The target is a group II truncated hemoglobin from Alphaproteobacteria, a member of a family of small heme-binding proteins.

Target sequence: MAGAVAQGVSPFERIGGRKRLSQVVDRFYALMDEDPAYASLRAMHADDLSPMRSSLTDFLTAWMGGPRDWFEQRPGACIMSAHARLGVTRETADQWVAAMSRALRDTVDDAPLVEAMLGALTQMSRGMARTPA

Starting binder, an 82-residue helical miniprotein: SEEFYKKFEEYLPILEEAAKNGDVETYRRVLKELFRLVRRSDISEEEKYDKKLELMDILIRTIPPDLWEVYDEVKKEEEAEQ

In silico complex, binder last:
């Protein structure tokens, strides 16, 4: 399984494996449910968030260098293109990143890793929310 | 034009092979060339947007977040050019 090629521990191992990622995701969705700052983002989601929790946890697991089930179950997945076609707005994309930032900082002690994750997630968010050329 | 698409298609497998082999220097270099190729091409702005999305989908499945600094470096160079 191709993945991390850098010397040393993978980001998946550094963050504490699937257990820690599940905690991040749980915190993320709790914030989305509870904080009015994320109301627009919450409105885009179904009443039951359980499938979303599982899928996001599996995606982060694969992306961070853990088991790659998420990608293997979705061969040819076009994450960026699919979200761009859904019309993700700058507002909801910003809310997503803001909630994830709080979730990561609340649950993960490895500040350099948190910064790397947020940098990448911010770039994804900006790419999905169509920007004028 | 057709020259852009030909070059773009030639670079993609090199990028993917570099990621598979852990060749960060080749990955960085080819990624920079791909973004430069898109920026300097005569294709439409809509097509440039689509190609940038395609490149990000490749990044997502090939490199983990701690290696996305190569992408940050490319973006900073793009911003510095304009």
């Amino acid at each position: 399984m191709a993945g991390a090629v850098a010397q040393g521990v993978s980001p998946f191992e550094r963050i504490g494996g699937r257990k820690r990622l599940s905690q991040v995701v749980d915190r993320f969705y709790a914030l989305m449910d509870e904080d009015p700052a994320y109301a627009s983002l919450r409105a885009m989601h179904a009443d039951d968030l359980s499938p979303m929790r599982s899928s996001l946890t599996d995606f982060l697991t694969a992306w961070m260098g853990g088991p790659r089930d998420w990608f293997e179950q979705r061969p040819g997945a076009c994450i960026m293109s699919a979200h761009a076609r859904l019309g993700v707005t700058r507002e909801t994309a910003d809310q997503w990143v803001a909630a994830m930032s709080r979730a990561l900082r609340d649950t993960v002690d490895d500040a350099p890793l948190v910064e790397a994750m947020l940098g990448a997630l911010t770039q994804m968010s900006r790419g999905m929310a169509r920007t004028p050329a | 034009s057709e020259e852009f698409y030909k070059k773009f298609e030639e670079y993609l497998p090199i990028l993917e092979e570099a990621a598979k082999n852990g060749d960060v220097e080749t990955y960085r270099r080819v990624l920079k060339e791909l973004f430069r190729l898109v920026r300097r091409s005569d294709i439409s702005e809509e097509e440039k947007y689509d190609k940038k999305l395609e490149l990000m989908d490749i990044l997502i499945r090939t490199i983990p977040p701690d290696l996305w600094e190569v992408y940050d470096e490319v973006k900073k160079e793009e911003e510095a050019e304009q």

The site on the target is largely helical and hydrophobic, including Pro11, Phe59, Trp63, Met64, Phe71, Ile79, Met80 and Met124. Gln123 and loop residues such as Arg68, Cys78 and Arg130 border it. All structures and binding effects described here, however plausible, are computed predictions and not measurements. Each design is compared with the parent sequence, the best binder up to that point.

## Design 1: Y49Q

Y49Q is inferior by the score. In the parent, Tyr49 of helix 3 lies against target Arg130 and hydrogen-bonds to the backbone of target Gly127. The shorter glutamine may not reproduce these contacts, though no reliable binding mode emerges to confirm this.

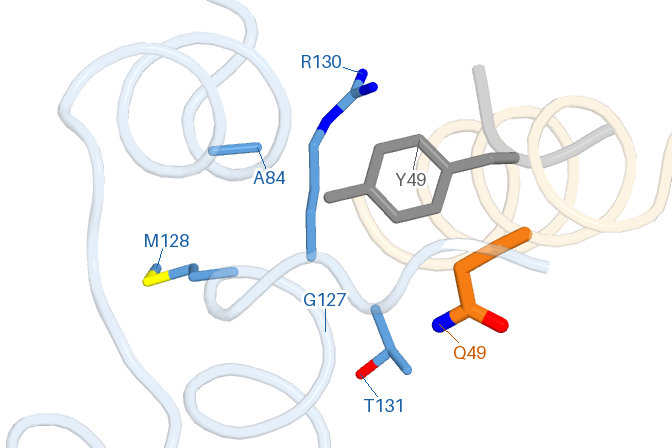
Y49Q near target Gly127 and Arg130, with the old side chain gray, the new one orange and target residues blue. These views use one predicted model apiece and draw its polar contacts as dashes; only those that persist from model to model count as bonds in the text.

## Design 2: R61M

The score rates R61M far inferior, and the binder's placement becomes uncertain. Arg61, in helix 3, rests on target Phe71 and makes a backbone hydrogen bond to target Arg68. Methionine retains a backbone and a long chain, so the missing guanidinium group is the likely cause.

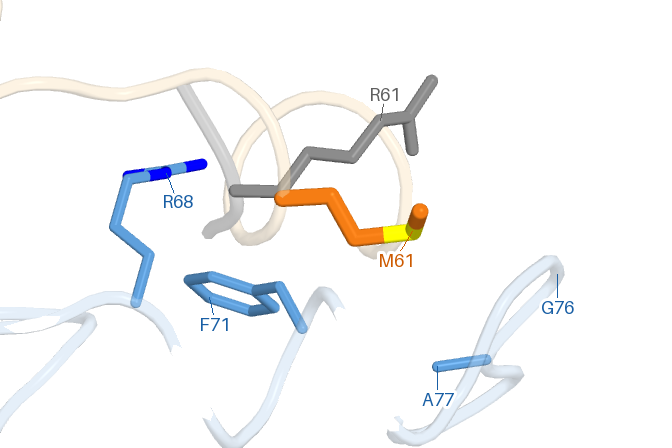
R61M beside target Arg68 and Phe71.

## Design 3: Y49K, L53I, W68F

Together, Y49K, L53I and W68F are inferior and yield no dependable model of the complex. All three alter contacts: Tyr49 with target Gly127 and Arg130, Leu53 with target Met80, and Trp68 of helix 4 with target Ala120 and Met124. Lysine could repel Arg130 and phenylalanine covers less surface, but the effects cannot be separated.

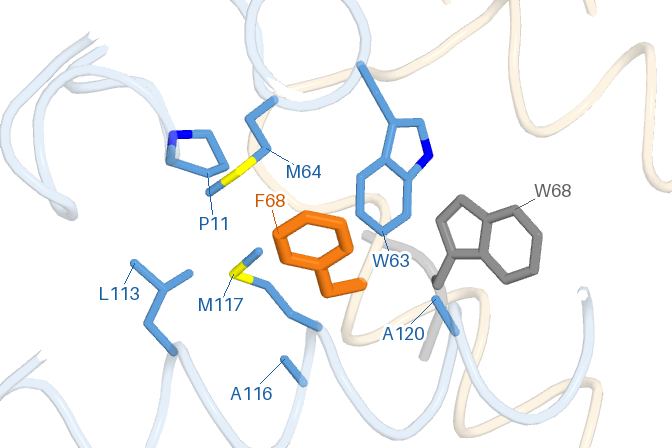
W68F among target Trp63, Met64, Met117 and Ala120.

## Design 4: G22N, E46M, D57P

G22N, E46M and D57P give a far inferior design, again without a settled orientation. Binder Gly22 has no lasting contact, and Glu46 only grazes target Arg130. Asp57, however, hydrogen-bonds to the backbone of target Ile79 and Met80. Proline cannot accept those bonds with its side chain and may distort helix 3, making it the leading suspect.

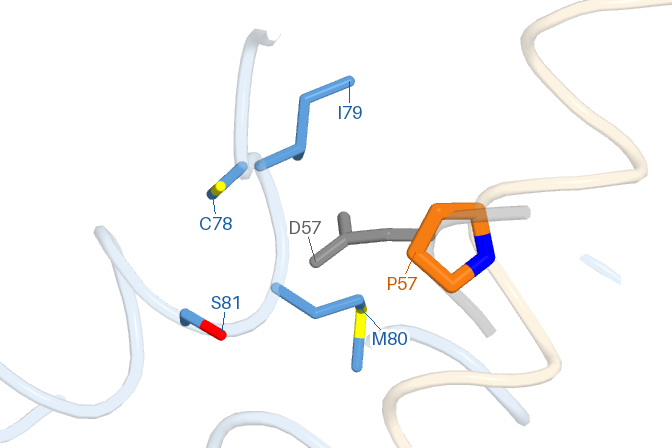
D57P, overlaid on the parent's pose, beside target Cys78, Ile79 and Met80.

## Design 5: P64N

P64N proves inferior by the score, with no trustworthy docking. Binder Pro64, just before helix 4, only brushes target Pro11 and Trp63. Such light contacts explain little, but the rigid proline may hold the turn in shape.

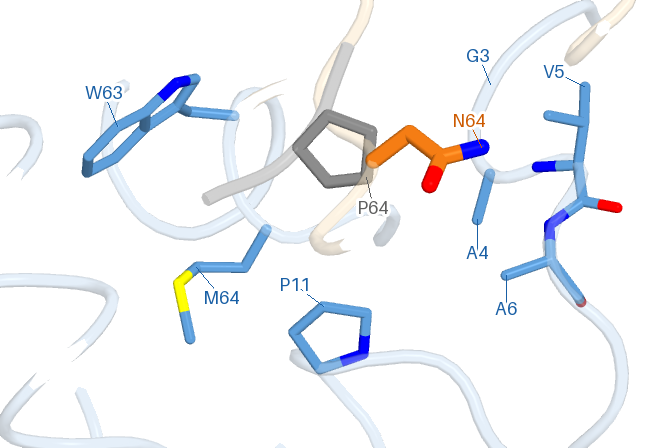
P64N, superposed on the parent's pose, near target Pro11 and Trp63.

## Design 6: I63L

I63L is superior by the score and becomes the parent sequence. In the same binder loop, Ile63 scarcely reaches target Trp63, whereas Leu63 forms a backbone hydrogen bond to it and meets target Met1. Moving the side-chain branch away from the backbone may let the loop settle. Binder Arg61 gains hydrogen bonds to the backbone of target Arg74 and Ala77, although Tyr49 loses its bond to target Gly127 and Asp57 loses touch with target Met80.

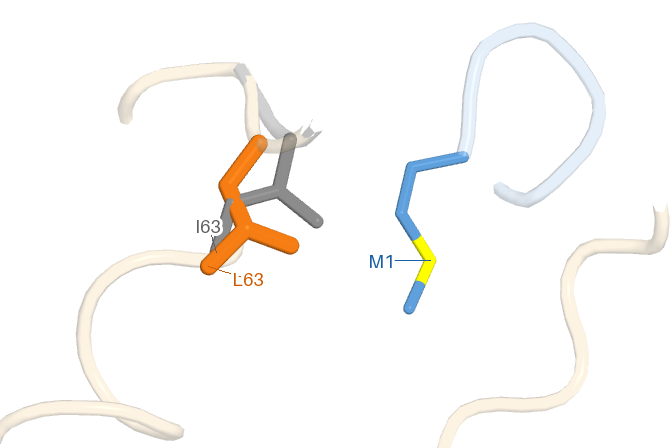
I63L next to target Met1.

## Design 7: A19D, I60L, L63Y

Combining A19D, I60L and L63Y is far inferior and leaves the complex poorly defined. Binder Ala19 is peripheral, but Ile60 of helix 3 sits among target Phe59, Phe71, Ile79 and Met124, where a change of shape could spoil the fit. Tyrosine may also be too bulky to replace binder Leu63. No single replacement can be blamed.

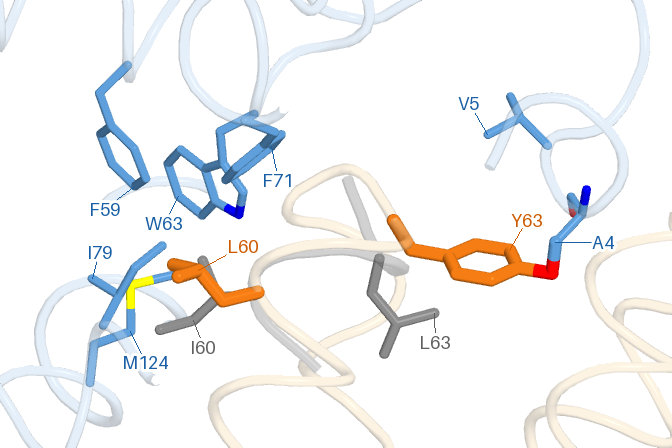
I60L and L63Y with target Phe59, Trp63, Phe71, Ile79 and Met124.

## Design 8: T26K

T26K leaves the score essentially level and is not kept. Neither side chain at this helix 2 position steadily contacts the target. The bonds from binder Tyr49 to target Gly127 and from binder Asp57 to target Met80 return without net benefit, while binder Arg61 loses its bond to target Arg74.

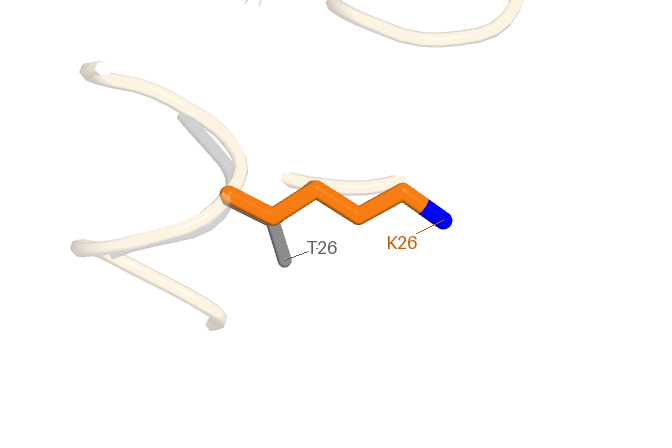
T26K, with no target residue close enough to draw.

## Design 9: V24W

V24W is about equal to the parent, which is retained. Val24 in helix 2 touches target Met1, while the larger tryptophan finds no consistent partner. Contact with this probably mobile chain end appears dispensable.

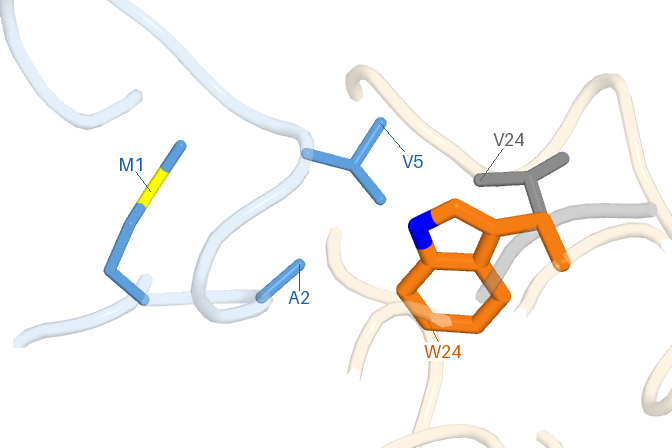
V24W near target Met1, Ala2 and Val5.

## Design 10: E16R, Y49Q, L53D

With E16R, Y49Q and L53D the design is superior, and all three are carried forward. Binder position 16 has no steady contact before or after. In helix 3, Gln49 lies against target Arg130 as tyrosine did, and Asp53 keeps leucine's contact with target Met80 while adding a salt bridge to Arg130. Binder Arg61 also gains a bond to the backbone of target Phe71.

The new charge pair is a plausible source of the gain, but it is not tested alone. Y49Q was inferior by itself in the starting binder, so its effect may depend on its surroundings.

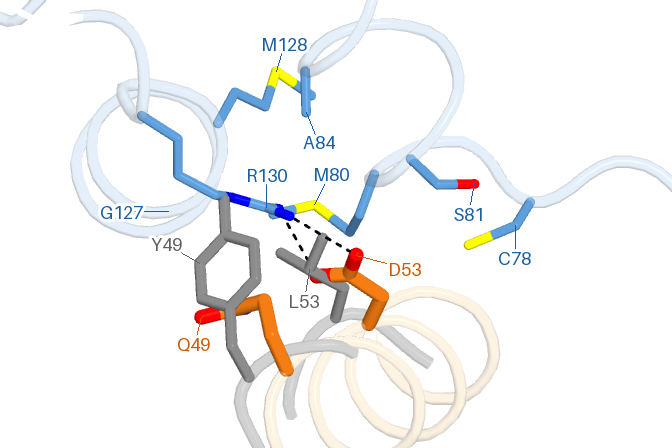
L53D and Y49Q beside target Met80 and Arg130.

## Design 11: D66A

By the score, D66A is far inferior. Asp66, near the start of helix 4, sits against target Pro11; alanine loses this contact and only skims target Ala116. The penalty seems large for that loss, and aspartate may also stabilize the first turn of the helix.

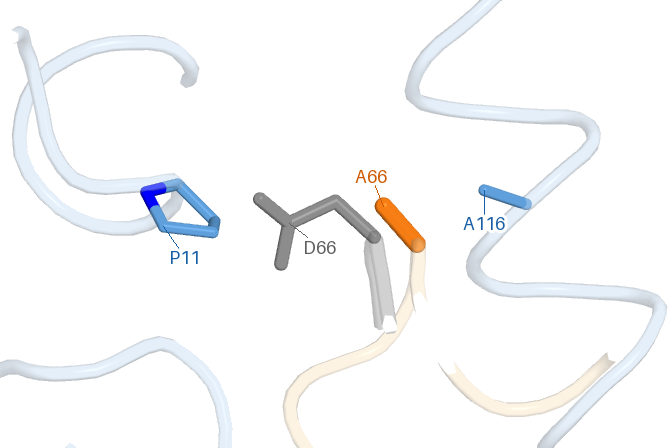
D66A near target Pro11 and Ala116.

## Design 12: D57V

D57V is far inferior too, with no reliable placement of the binder. The parent's Asp57 contacts target Cys78 and hydrogen-bonds to the backbone of target Ile79. Valine, like proline earlier, has no side-chain acceptor, suggesting that this stretch of backbone needs a polar partner.

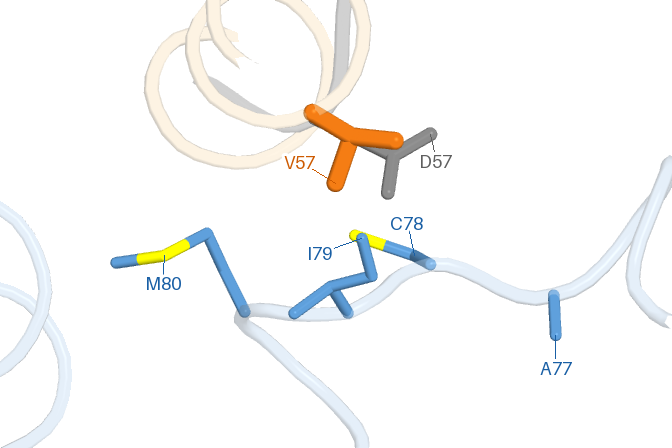
D57V, laid onto the parent's pose, beside target Cys78 and Ile79.

## Design 13: D72P

D72P produces a far inferior design. Binder Asp72 lightly touches target Gln123, while proline has no stable contact and probably disrupts helix 4. The binder shifts: its Trp68 moves onto target Pro11, Trp63 and Met64, and its Leu63 and Pro65 lose their hold on target Trp63.

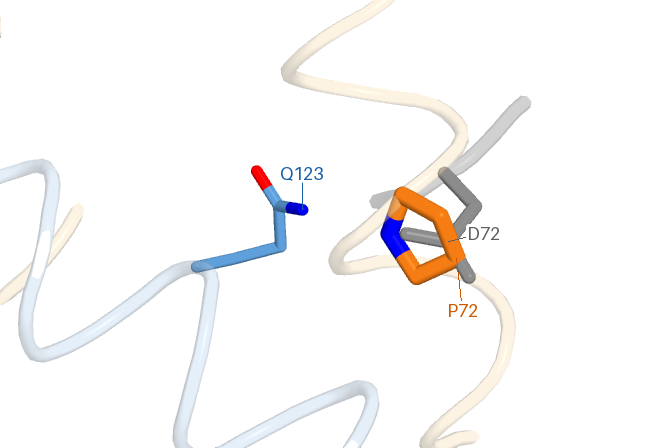
D72P near target Gln123.

## Design 14: D72N

The score finds D72N superior, and it enters the parent sequence. Asparagine turns the marginal contact with target Gln123 into a hydrogen bond, and binder Trp68 forms another with the same residue. A neutral amide, able both to donate and to accept, seems to suit glutamine better than a carboxylate does.

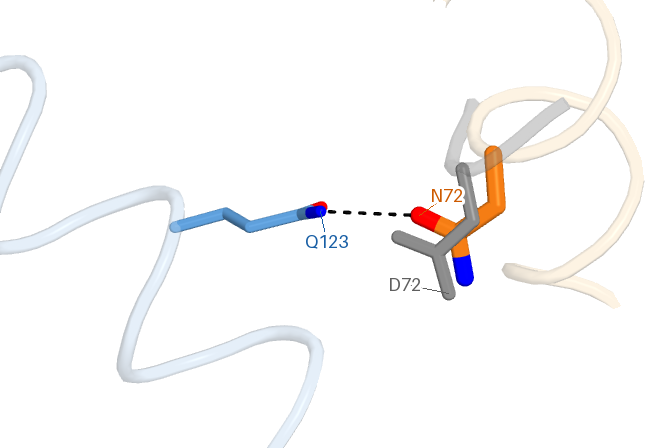
D72N beside target Gln123.

## Design 15: L59I, E73R

The pair L59I and E73R is superior and is adopted. Neither position, in helices 3 and 4 respectively, steadily contacts the target before or after. Binder Trp68 gains contact with target Trp63, while binder Tyr71 leaves target Gln123. The benefit is presumably indirect and cannot be assigned to either replacement.

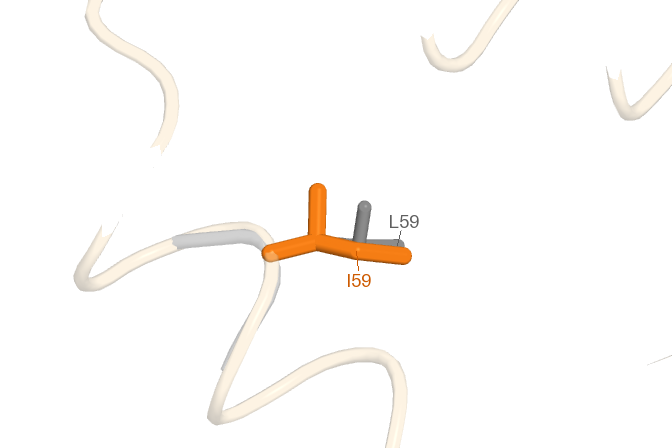
L59I, with no target residue within drawing range.

## Design 16: L31A, K32A, R40E

L31A, K32A and R40E together are inferior to the parent. These helix 2 positions have no steady target contact in either form, yet binder Trp68 loses its contact with target Trp63. Weaker internal packing or altered charge may be responsible.

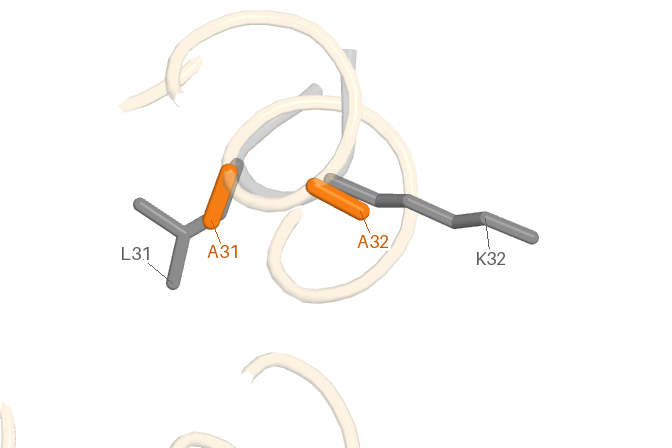
L31A and K32A, with no target residue near enough to show.

## Final design and site preferences

Design 15 is the best overall, carrying E16R, Y49Q, L53D, L59I, I63L, D72N and E73R. It is far superior to the starting binder by the score, and its interface is predicted with confidence.

Final sequence: SEEFYKKFEEYLPILREAAKNGDVETYRRVLKELFRLVRRSDISEEEKQDKKDELMDIIIRTLPPDLWEVYNRVKKEEEAEQ

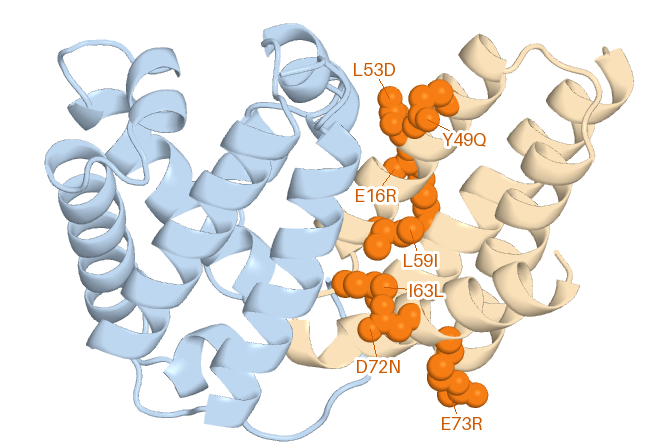
The final complex, with the target pale blue, the binder pale orange and side chains that differ from the start as orange spheres.

The predictions favor a hydrophobic center on binder helices 3 and 4. Met56 covers target Met80, Ile60 fits among target Phe59, Phe71, Ile79 and Met124, and Pro65 and Trp68 cover the patch around target Trp63. The connecting loop does best with Leu63 and Pro64, followed by Asp66 at the start of helix 4.

Around this center, the models favor matched polar side chains on the binder: an acceptor at 57 for the backbone of target Ile79, arginine at 61 for the backbone of target Phe71, Arg74 and Ala77, and an amide at 72 for target Gln123. Aspartate at 53, accompanied by Gln49, complements target Arg130.

The predictions disfavor nonpolar replacements at binder positions 57, 61 and 66, and new prolines within the contacting helices. Combinations that reshape Ile60, shrink Trp68 or trim helix 2 also warrant caution, although those replacements were never tested singly.